# Substitutions in a nanobody against an Rdx family protein

The starting design is a nanobody modelled against an Rdx family protein. All structures and outcomes here are computed, and none has been measured.

Target sequence: MARVEIEYCVPCGYRNRALQVAEGVLAGLETELDECRLTMGDHGVFVVRLDDEVVFDVSEDEFDVDAIVRTVRRAL

Starting nanobody: QVQLQESGGGLVQAGGSLRLSCVASGRLSDDDPTVWFRQAPGKERKFVAAINGEETSFAESVKGRFTISRDNAKNTVHLQMNSLKPEDTAVYYCHSFSSNTPDQYWGKGTQVTVSS

Structure prediction before any mutation:
């Protein structure tokens, strides 16, 4: 099972960036995934996970949708 | 490129107040959200507060003591910190995503030290 989750802080205004990640993930990997899920959160979160493993965290990583998609692809 | 610059940090006794500022320059829109994080020595960076339009949000540990506001004329966000505690000691960073580019932006940080 291959599941991507994008958790983002709603009051931080991270929705549009979360949607950009979801679009990139689906455009590149839709046929290889079982789920791509958006999870509404708070407190500054912006985290992308593949099967519960963090592949991007806004507090630690440079934001680049293409890089996020490549990281997910390599881990499949 | 967009630059964020924090100011207003310093040394203050417990119970005191400080007002931090985050000034955006460059291509960051007045409507772009601003999020404050802080990092204590040896710890990970943690959320403090956010402002997005008129919406505000606060970490539970600062709720009721901190307020956040935006001055669109000066392209500045202020974090008013009252009733400061030694546990509030950290480097405070502001962060934003630009609506005009895919990039994110961090300030250099401003030190806040609260002595008992």
């Amino acid at each position: 099972m291959a599941r991507v989750e994008i958790e983002y802080c709603v009051p931080c205004g991270y929705r549009n960036r979360a949607l950009q990640v979801a679009e990139g993930v689906l455009a590149g990997l839709e046929t290889e995934l079982d789920e791509c899920r958006l999870t509404m959160g708070d407190h500054g979160v912006f985290v992308v996970r593949l099967d519960d493993e963090v592949v991007f965290d806004v507090s630690e990583d440079e934001f680049d949708v293409d890089a996020i998609v490549r990281t997910v692809r390599r881990a499949l | 490129q967009v630059q964020l610059q924090e100011s207003g940090g310093g040394l203050v006794q417990a119970g005191g107040s400080l007002r931090l500022s985050c000034v955006a320059s460059g291509r960051l829109s007045d409507d772009d959200p601003t999020v404050w994080f802080r990092q204590a020595p040896g710890k990970e960076r943690k959320f403090v507060a956010a402002i997005n339009g008129e919406e505000t949000s606060f970490a539970e540990s600062v709720k009721g003591r901190f307020t956040i506001s935006r001055d669109n004329a000066k392209n500045t966000v202020h974090l008013q910190m009252n009733s400061l505690k030694p546990e509030d000691t950290a480097v405070y960073y502001c962060h934003s995503f630009s609506s005009n580019t895919p990039d994110q932006y961090w300030g250099k940080g401003t030190q806040v030290t609260v002595s008992s």

Numbering runs sequentially along each chain, not by an antibody scheme.

The nanobody's CDR1 and CDR2 sit against target residues Pro11 to Tyr14, while its framework and CDR2 meet the target's His43–Gly44 loop. CDR3 lies across target Tyr14, Arg17, Phe46, Val58 and Phe63. Each variant is built on the best design so far and compared with it.

## Val35Lys

Val35 in CDR1 rests against target Cys12 and Tyr14. What happens with lysine here?

Prediction: The variant ranks far worse and is dropped. The model cannot place it confidently, probably because a long, charged side chain suits this largely nonpolar spot poorly.

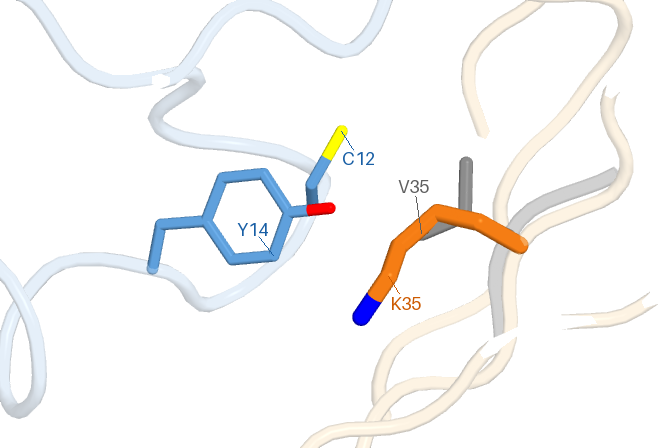
Val35Lys beside target Cys12 and Tyr14, with the old side chain gray, the new one orange and target residues blue. Only one of the repeated predictions is pictured each time, with dashes for its possible hydrogen bonds; the description keeps to bonds found in a majority of the models.

## Phe97Glu

Phe97 in CDR3 contacts target Tyr14, Arg17, Phe46, Val58 and Phe63. How does glutamate compare?

Prediction: The calculation strongly disfavors it, and Phe97 stays. No reliable binding arrangement emerges. Burying a charge among hydrophobic groups likely costs more than pairing with Arg17 could repay.

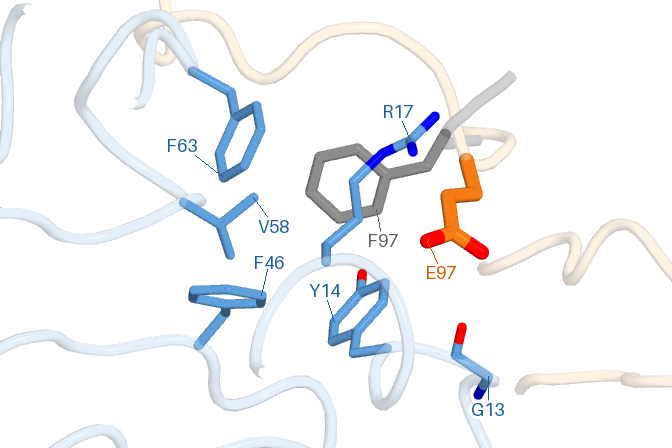
Phe97Glu, laid onto the earlier design's pose, with target Tyr14, Arg17, Phe46, Val58 and Phe63.

## Ala59Asn

Ala59 in CDR2 only grazes target His43. Does asparagine change anything?

Prediction: The ranking is about the same, so alanine remains. Asn59 is just as marginal a neighbor of His43, which suggests that this position contributes little.

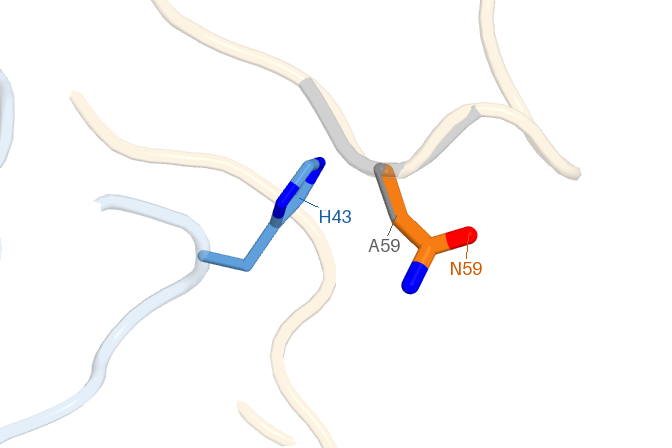
Ala59Asn near target His43.

## Gln104Trp

Gln104 in CDR3 hydrogen-bonds to the backbone of target Asp61 and touches target Phe63. What does tryptophan do in its place?

Prediction: This variant ranks better and becomes the best design so far. Trp104 gives up the hydrogen bond but spans target Tyr14, Arg17, Val58 and Phe63. Binder Phe97 loses Val58 and Phe63 and gains Gly13, while binder Pro33 loses Cys12. The broad indole ring probably covers this hydrophobic patch more fully.

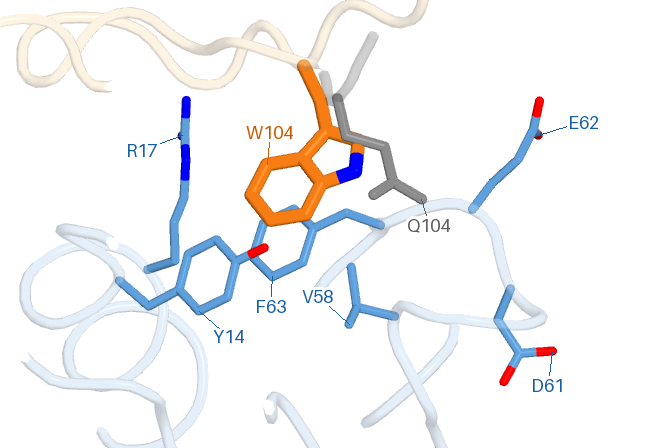
Gln104Trp among target Tyr14, Arg17, Val58, Asp61 and Phe63.

## Glu55Arg

Glu55 in CDR2 leans on target Pro11. Does reversing its charge matter?

Prediction: The calculation has no clear preference, and Glu55 is kept. Arg55 finds no lasting partner. Binder Ser57 gains a hydrogen bond to target Asp42 while binder Pro33 loses Gly13, changes that may offset each other.

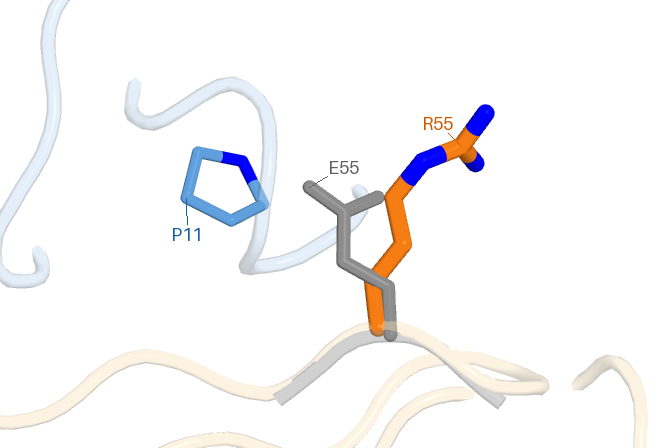
Glu55Arg beside target Pro11.

## Ser98Thr

Ser98 in CDR3 makes a backbone hydrogen bond to target Arg17. How does threonine fare?

Prediction: It ranks about level and is not adopted. The bond persists, as expected for a main-chain interaction.

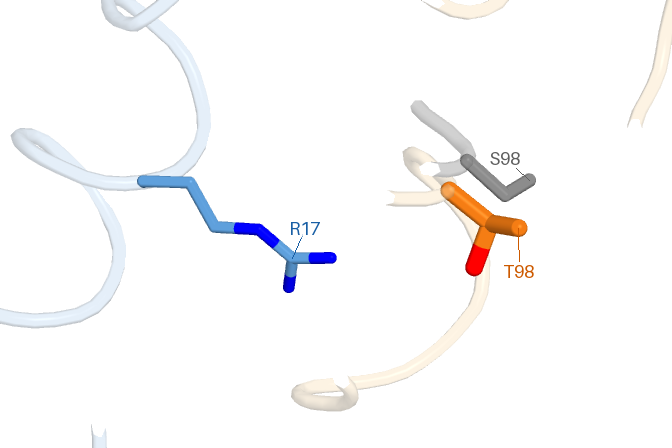
Ser98Thr beside target Arg17.

## Phe58Tyr

Phe58 in CDR2 hydrogen-bonds through its backbone to target His43. What does a ring hydroxyl do?

Prediction: Little changes in the ranking, and Phe58 stays. Tyr58 keeps the backbone bond, and its hydroxyl finds no target partner.

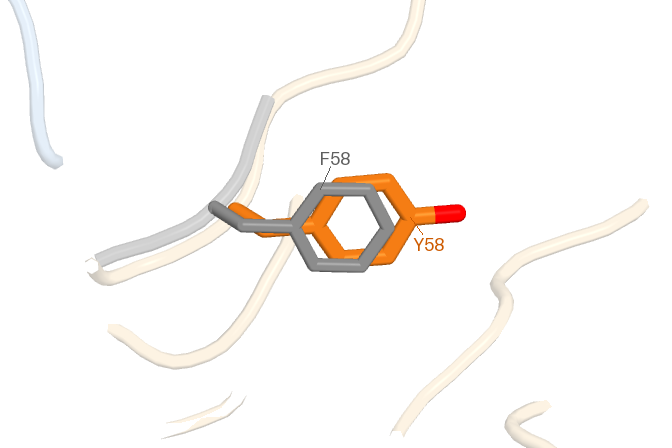
Phe58Tyr, with no target residue close enough to be drawn.

## Phe97Leu

Binder Phe97 now contacts target Gly13, Tyr14 and Arg17. How does an aliphatic side chain compare?

Prediction: Leucine is neither favored nor disfavored, so Phe97 is retained. Leu97 holds only Tyr14, but binder Pro33 regains target Cys12, Trp104 reaches target Phe46, and Glu44 hydrogen-bonds to target Ser59. These gains may make up for the missing ring.

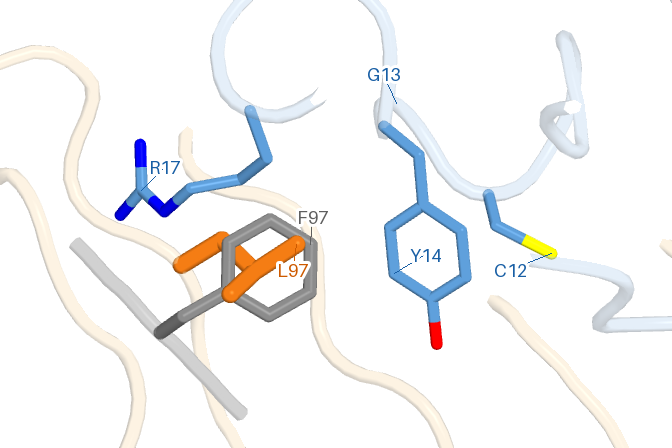
Phe97Leu with target Cys12, Gly13, Tyr14 and Arg17.

## Phe58His

Binder Phe58 meets target His43 through its main chain. What follows from a smaller, more polar ring?

Prediction: The variant ranks much the same and is set aside. The backbone bond survives, and binder Pro33 touches target Cys12. As with tyrosine, the choice of ring seems unimportant.

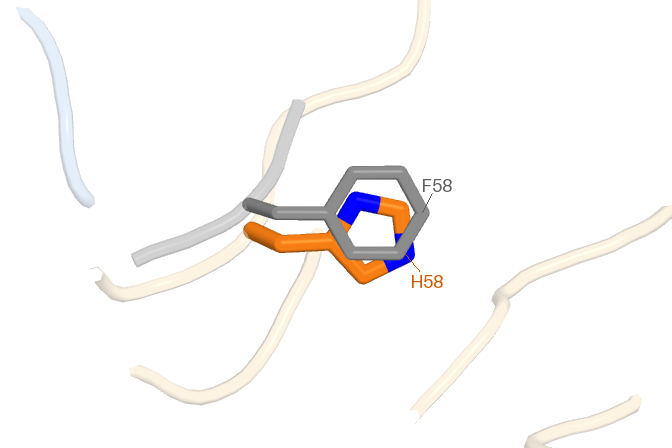
Phe58His, with no target residue near enough to appear.

## Phe97Val

The ring of binder Phe97 lies against target Gly13, Tyr14 and Arg17. What about the much smaller valine?

Prediction: The two rank about equally, and phenylalanine stays. Val97 keeps the same neighbors. Binder Pro33 gains target Cys12, Glu44 bonds to target Ser59, and Glu55 leaves target Pro11. An aromatic ring appears dispensable in this design.

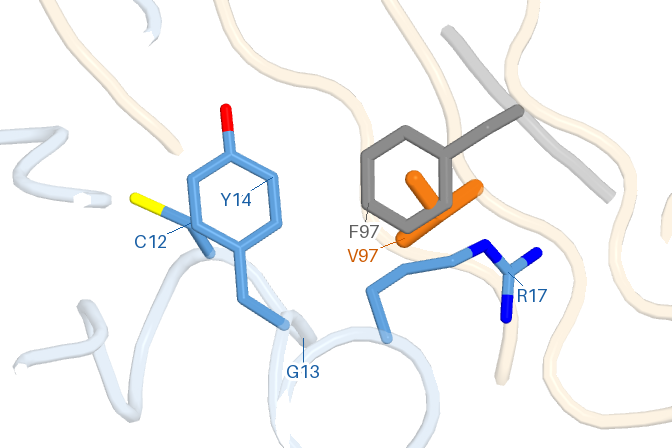
Phe97Val with target Cys12, Gly13, Tyr14 and Arg17.

## Ser99Gln

Ser99 in CDR3 only brushes target Asn16. What does a longer polar side chain do?

Prediction: The calculation favors glutamine, which joins Trp104 in the best design so far. Gln99 hydrogen-bonds to Asn16, probably thanks to its added reach. Binder Asn52 gains target Gly13 and Trp104 gains target Phe46, although binder His95 loses its hydrogen bond to Tyr14.

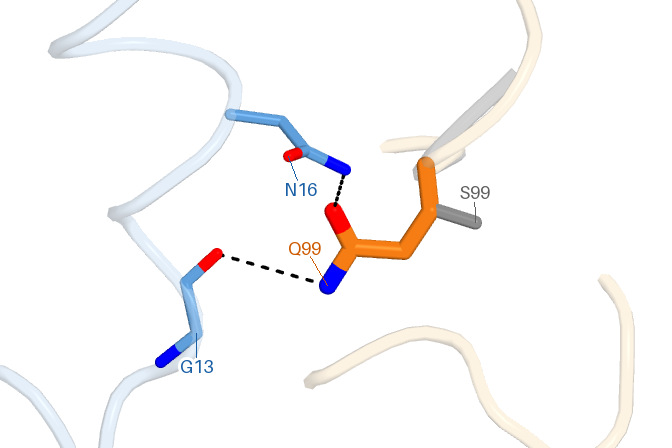
Ser99Gln near target Gly13 and Asn16.

## Phe97Ile

With Gln99 in place, binder Phe97 still touches target Gly13, Tyr14 and Arg17. How does isoleucine do?

Prediction: It ranks worse and is discarded. Both Ile97 and binder Asn52 lose Gly13, while binder Glu44 gains contact with target Ser59 and Glu60. The contacts do not clearly explain why leucine and valine were tolerated, though both were tried before Gln99 arrived.

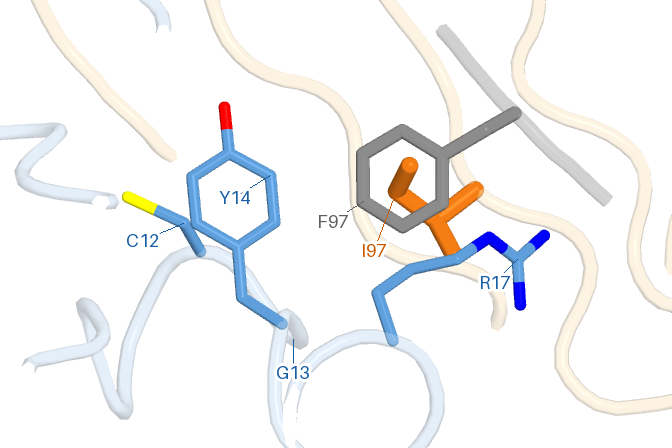
Phe97Ile with target Cys12, Gly13, Tyr14 and Arg17.

## Phe97Tyr

Tyrosine adds a hydroxyl to the binder ring that meets target Gly13, Tyr14 and Arg17. What is the effect?

Prediction: The variant is heavily disfavored, leaving Phe97 in place. Tyr97 keeps those neighbors and hydrogen-bonds to the Gly13 backbone. However, binder Gln99 loses its bond to target Asn16, Asn52 loses target Gly13, and Trp104 loses target Phe46. Accommodating the hydroxyl may disturb the surrounding fit.

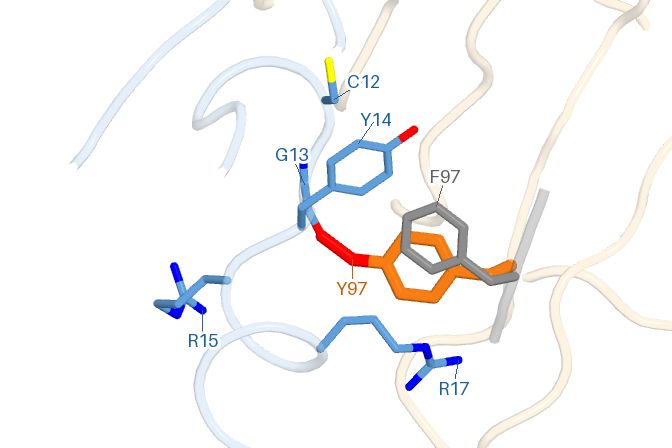
Phe97Tyr with target Cys12, Gly13, Tyr14, Arg15 and Arg17.

## Ser57Asp

Ser57 in CDR2 touches target Pro11 and, in the current model, hydrogen-bonds to target Asp42. How does a carboxylate fare here?

Prediction: Aspartate ranks better and is carried forward with Gln99 and Trp104. Asp57 keeps Pro11 and trades Asp42 for target His43, lying against it and hydrogen-bonding to its backbone and side chain. A good acceptor probably suits the donors that this histidine offers.

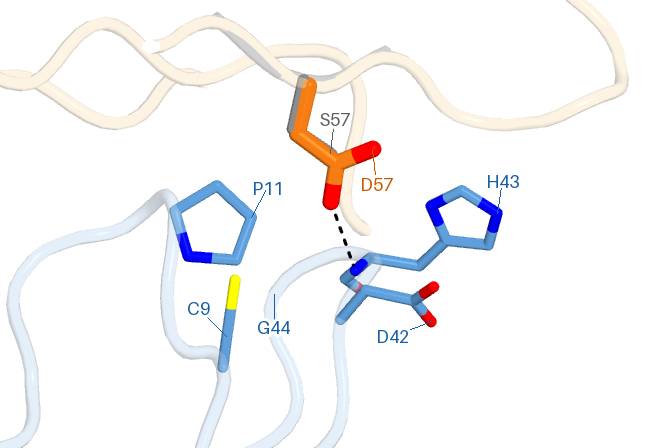
Ser57Asp with target Cys9, Pro11, Asp42, His43 and Gly44.

## Pro102Ala

Pro102 in CDR3 makes a backbone hydrogen bond to target Arg17. Does its ring matter?

Prediction: Alanine is disfavored, so proline stays. Ala102 loses the bond and only skims target Arg17, Gln20 and Phe63. Binder Asn52 and Gln99 lose their links to target Gly13, although Val35 gains target Tyr14. Proline's rigidity may hold the loop in shape around Arg17.

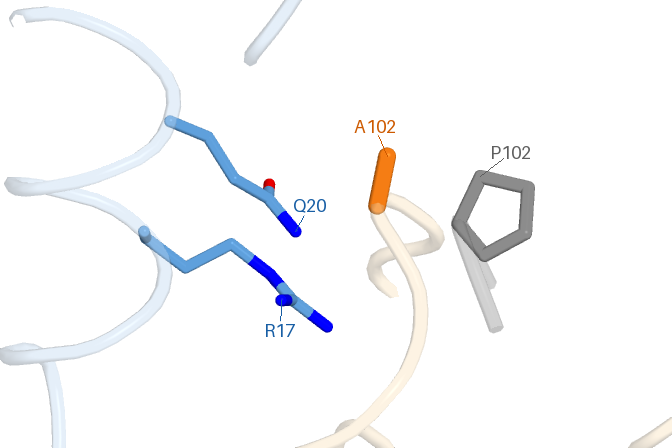
Pro102Ala near target Arg17 and Gln20.

## Trp104Gln

Binder Trp104 covers target Tyr14, Arg17, Phe46, Val58 and Phe63. With Asp57 and Gln99 present, what does restoring glutamine do?

Prediction: The reversion ranks far worse, and tryptophan is retained. Gln104 scarcely reaches target Glu62 and Phe63. Binder Phe97 swaps Gly13 for Phe63, Asn52 loses Gly13, and His95 loses Tyr14. New contacts from binder Val35 and Arg45 apparently cannot replace the indole's coverage.

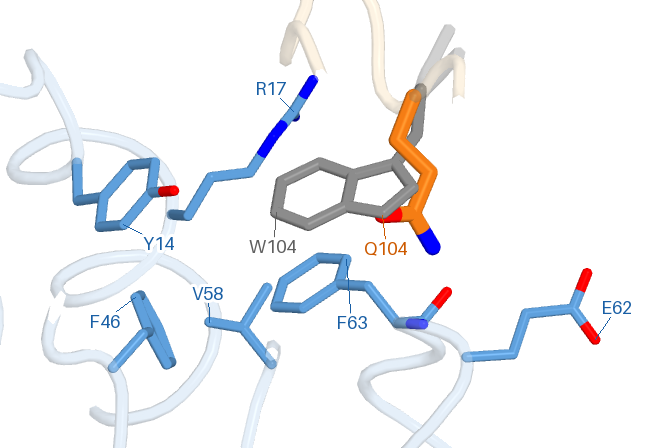
Trp104Gln with target Tyr14, Arg17, Phe46, Val58, Glu62 and Phe63.

## Ser57Asp + Ser99Gln + Gln104Trp

The best design overall carries these three substitutions. It ranks far better than the start, with a confidently predicted interface.

Final nanobody: QVQLQESGGGLVQAGGSLRLSCVASGRLSDDDPTVWFRQAPGKERKFVAAINGEETDFAESVKGRFTISRDNAKNTVHLQMNSLKPEDTAVYYCHSFSQNTPDWYWGKGTQVTVSS

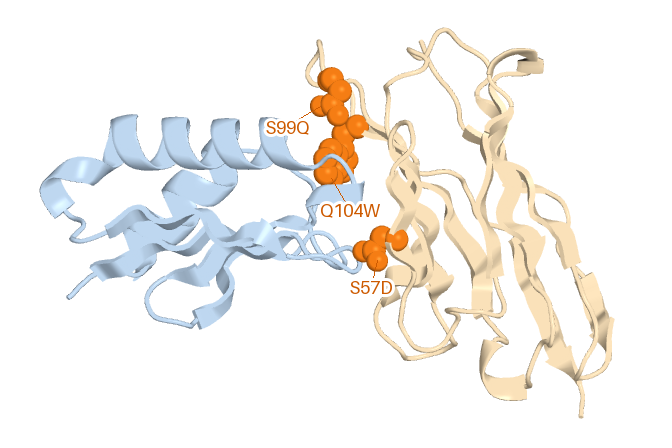
The whole final complex, with the target pale blue, the binder pale orange and side chains that differ from the start as orange spheres.

## What this target wants from a binder

The predictions favor a large aromatic side chain, tryptophan, at binder position 104, covering target Tyr14, Arg17, Phe46, Val58 and Phe63. Beside it, position 97 does best with a nonpolar residue. Phenylalanine is the safest choice: leucine and valine match it in an earlier design, but isoleucine falls short in a later one.

Around this core, the predictions favor well-placed polar groups: binder Asp57 for target His43, and binder Gln99 for target Asn16 and the Gly13 backbone. The CDR3 backbone at 98 and 101 to 103 holds target Arg17, with proline preferred to alanine at 102. Binder positions 55, 58, 59 and 98 tolerate the substitutions tried without gaining from them.

The calculation disfavors lysine at binder position 35, glutamate or tyrosine at 97, and glutamine at 104. As Tyr97 shows, a new hydrogen bond can come with a worse ranking, so check what the neighboring residues lose.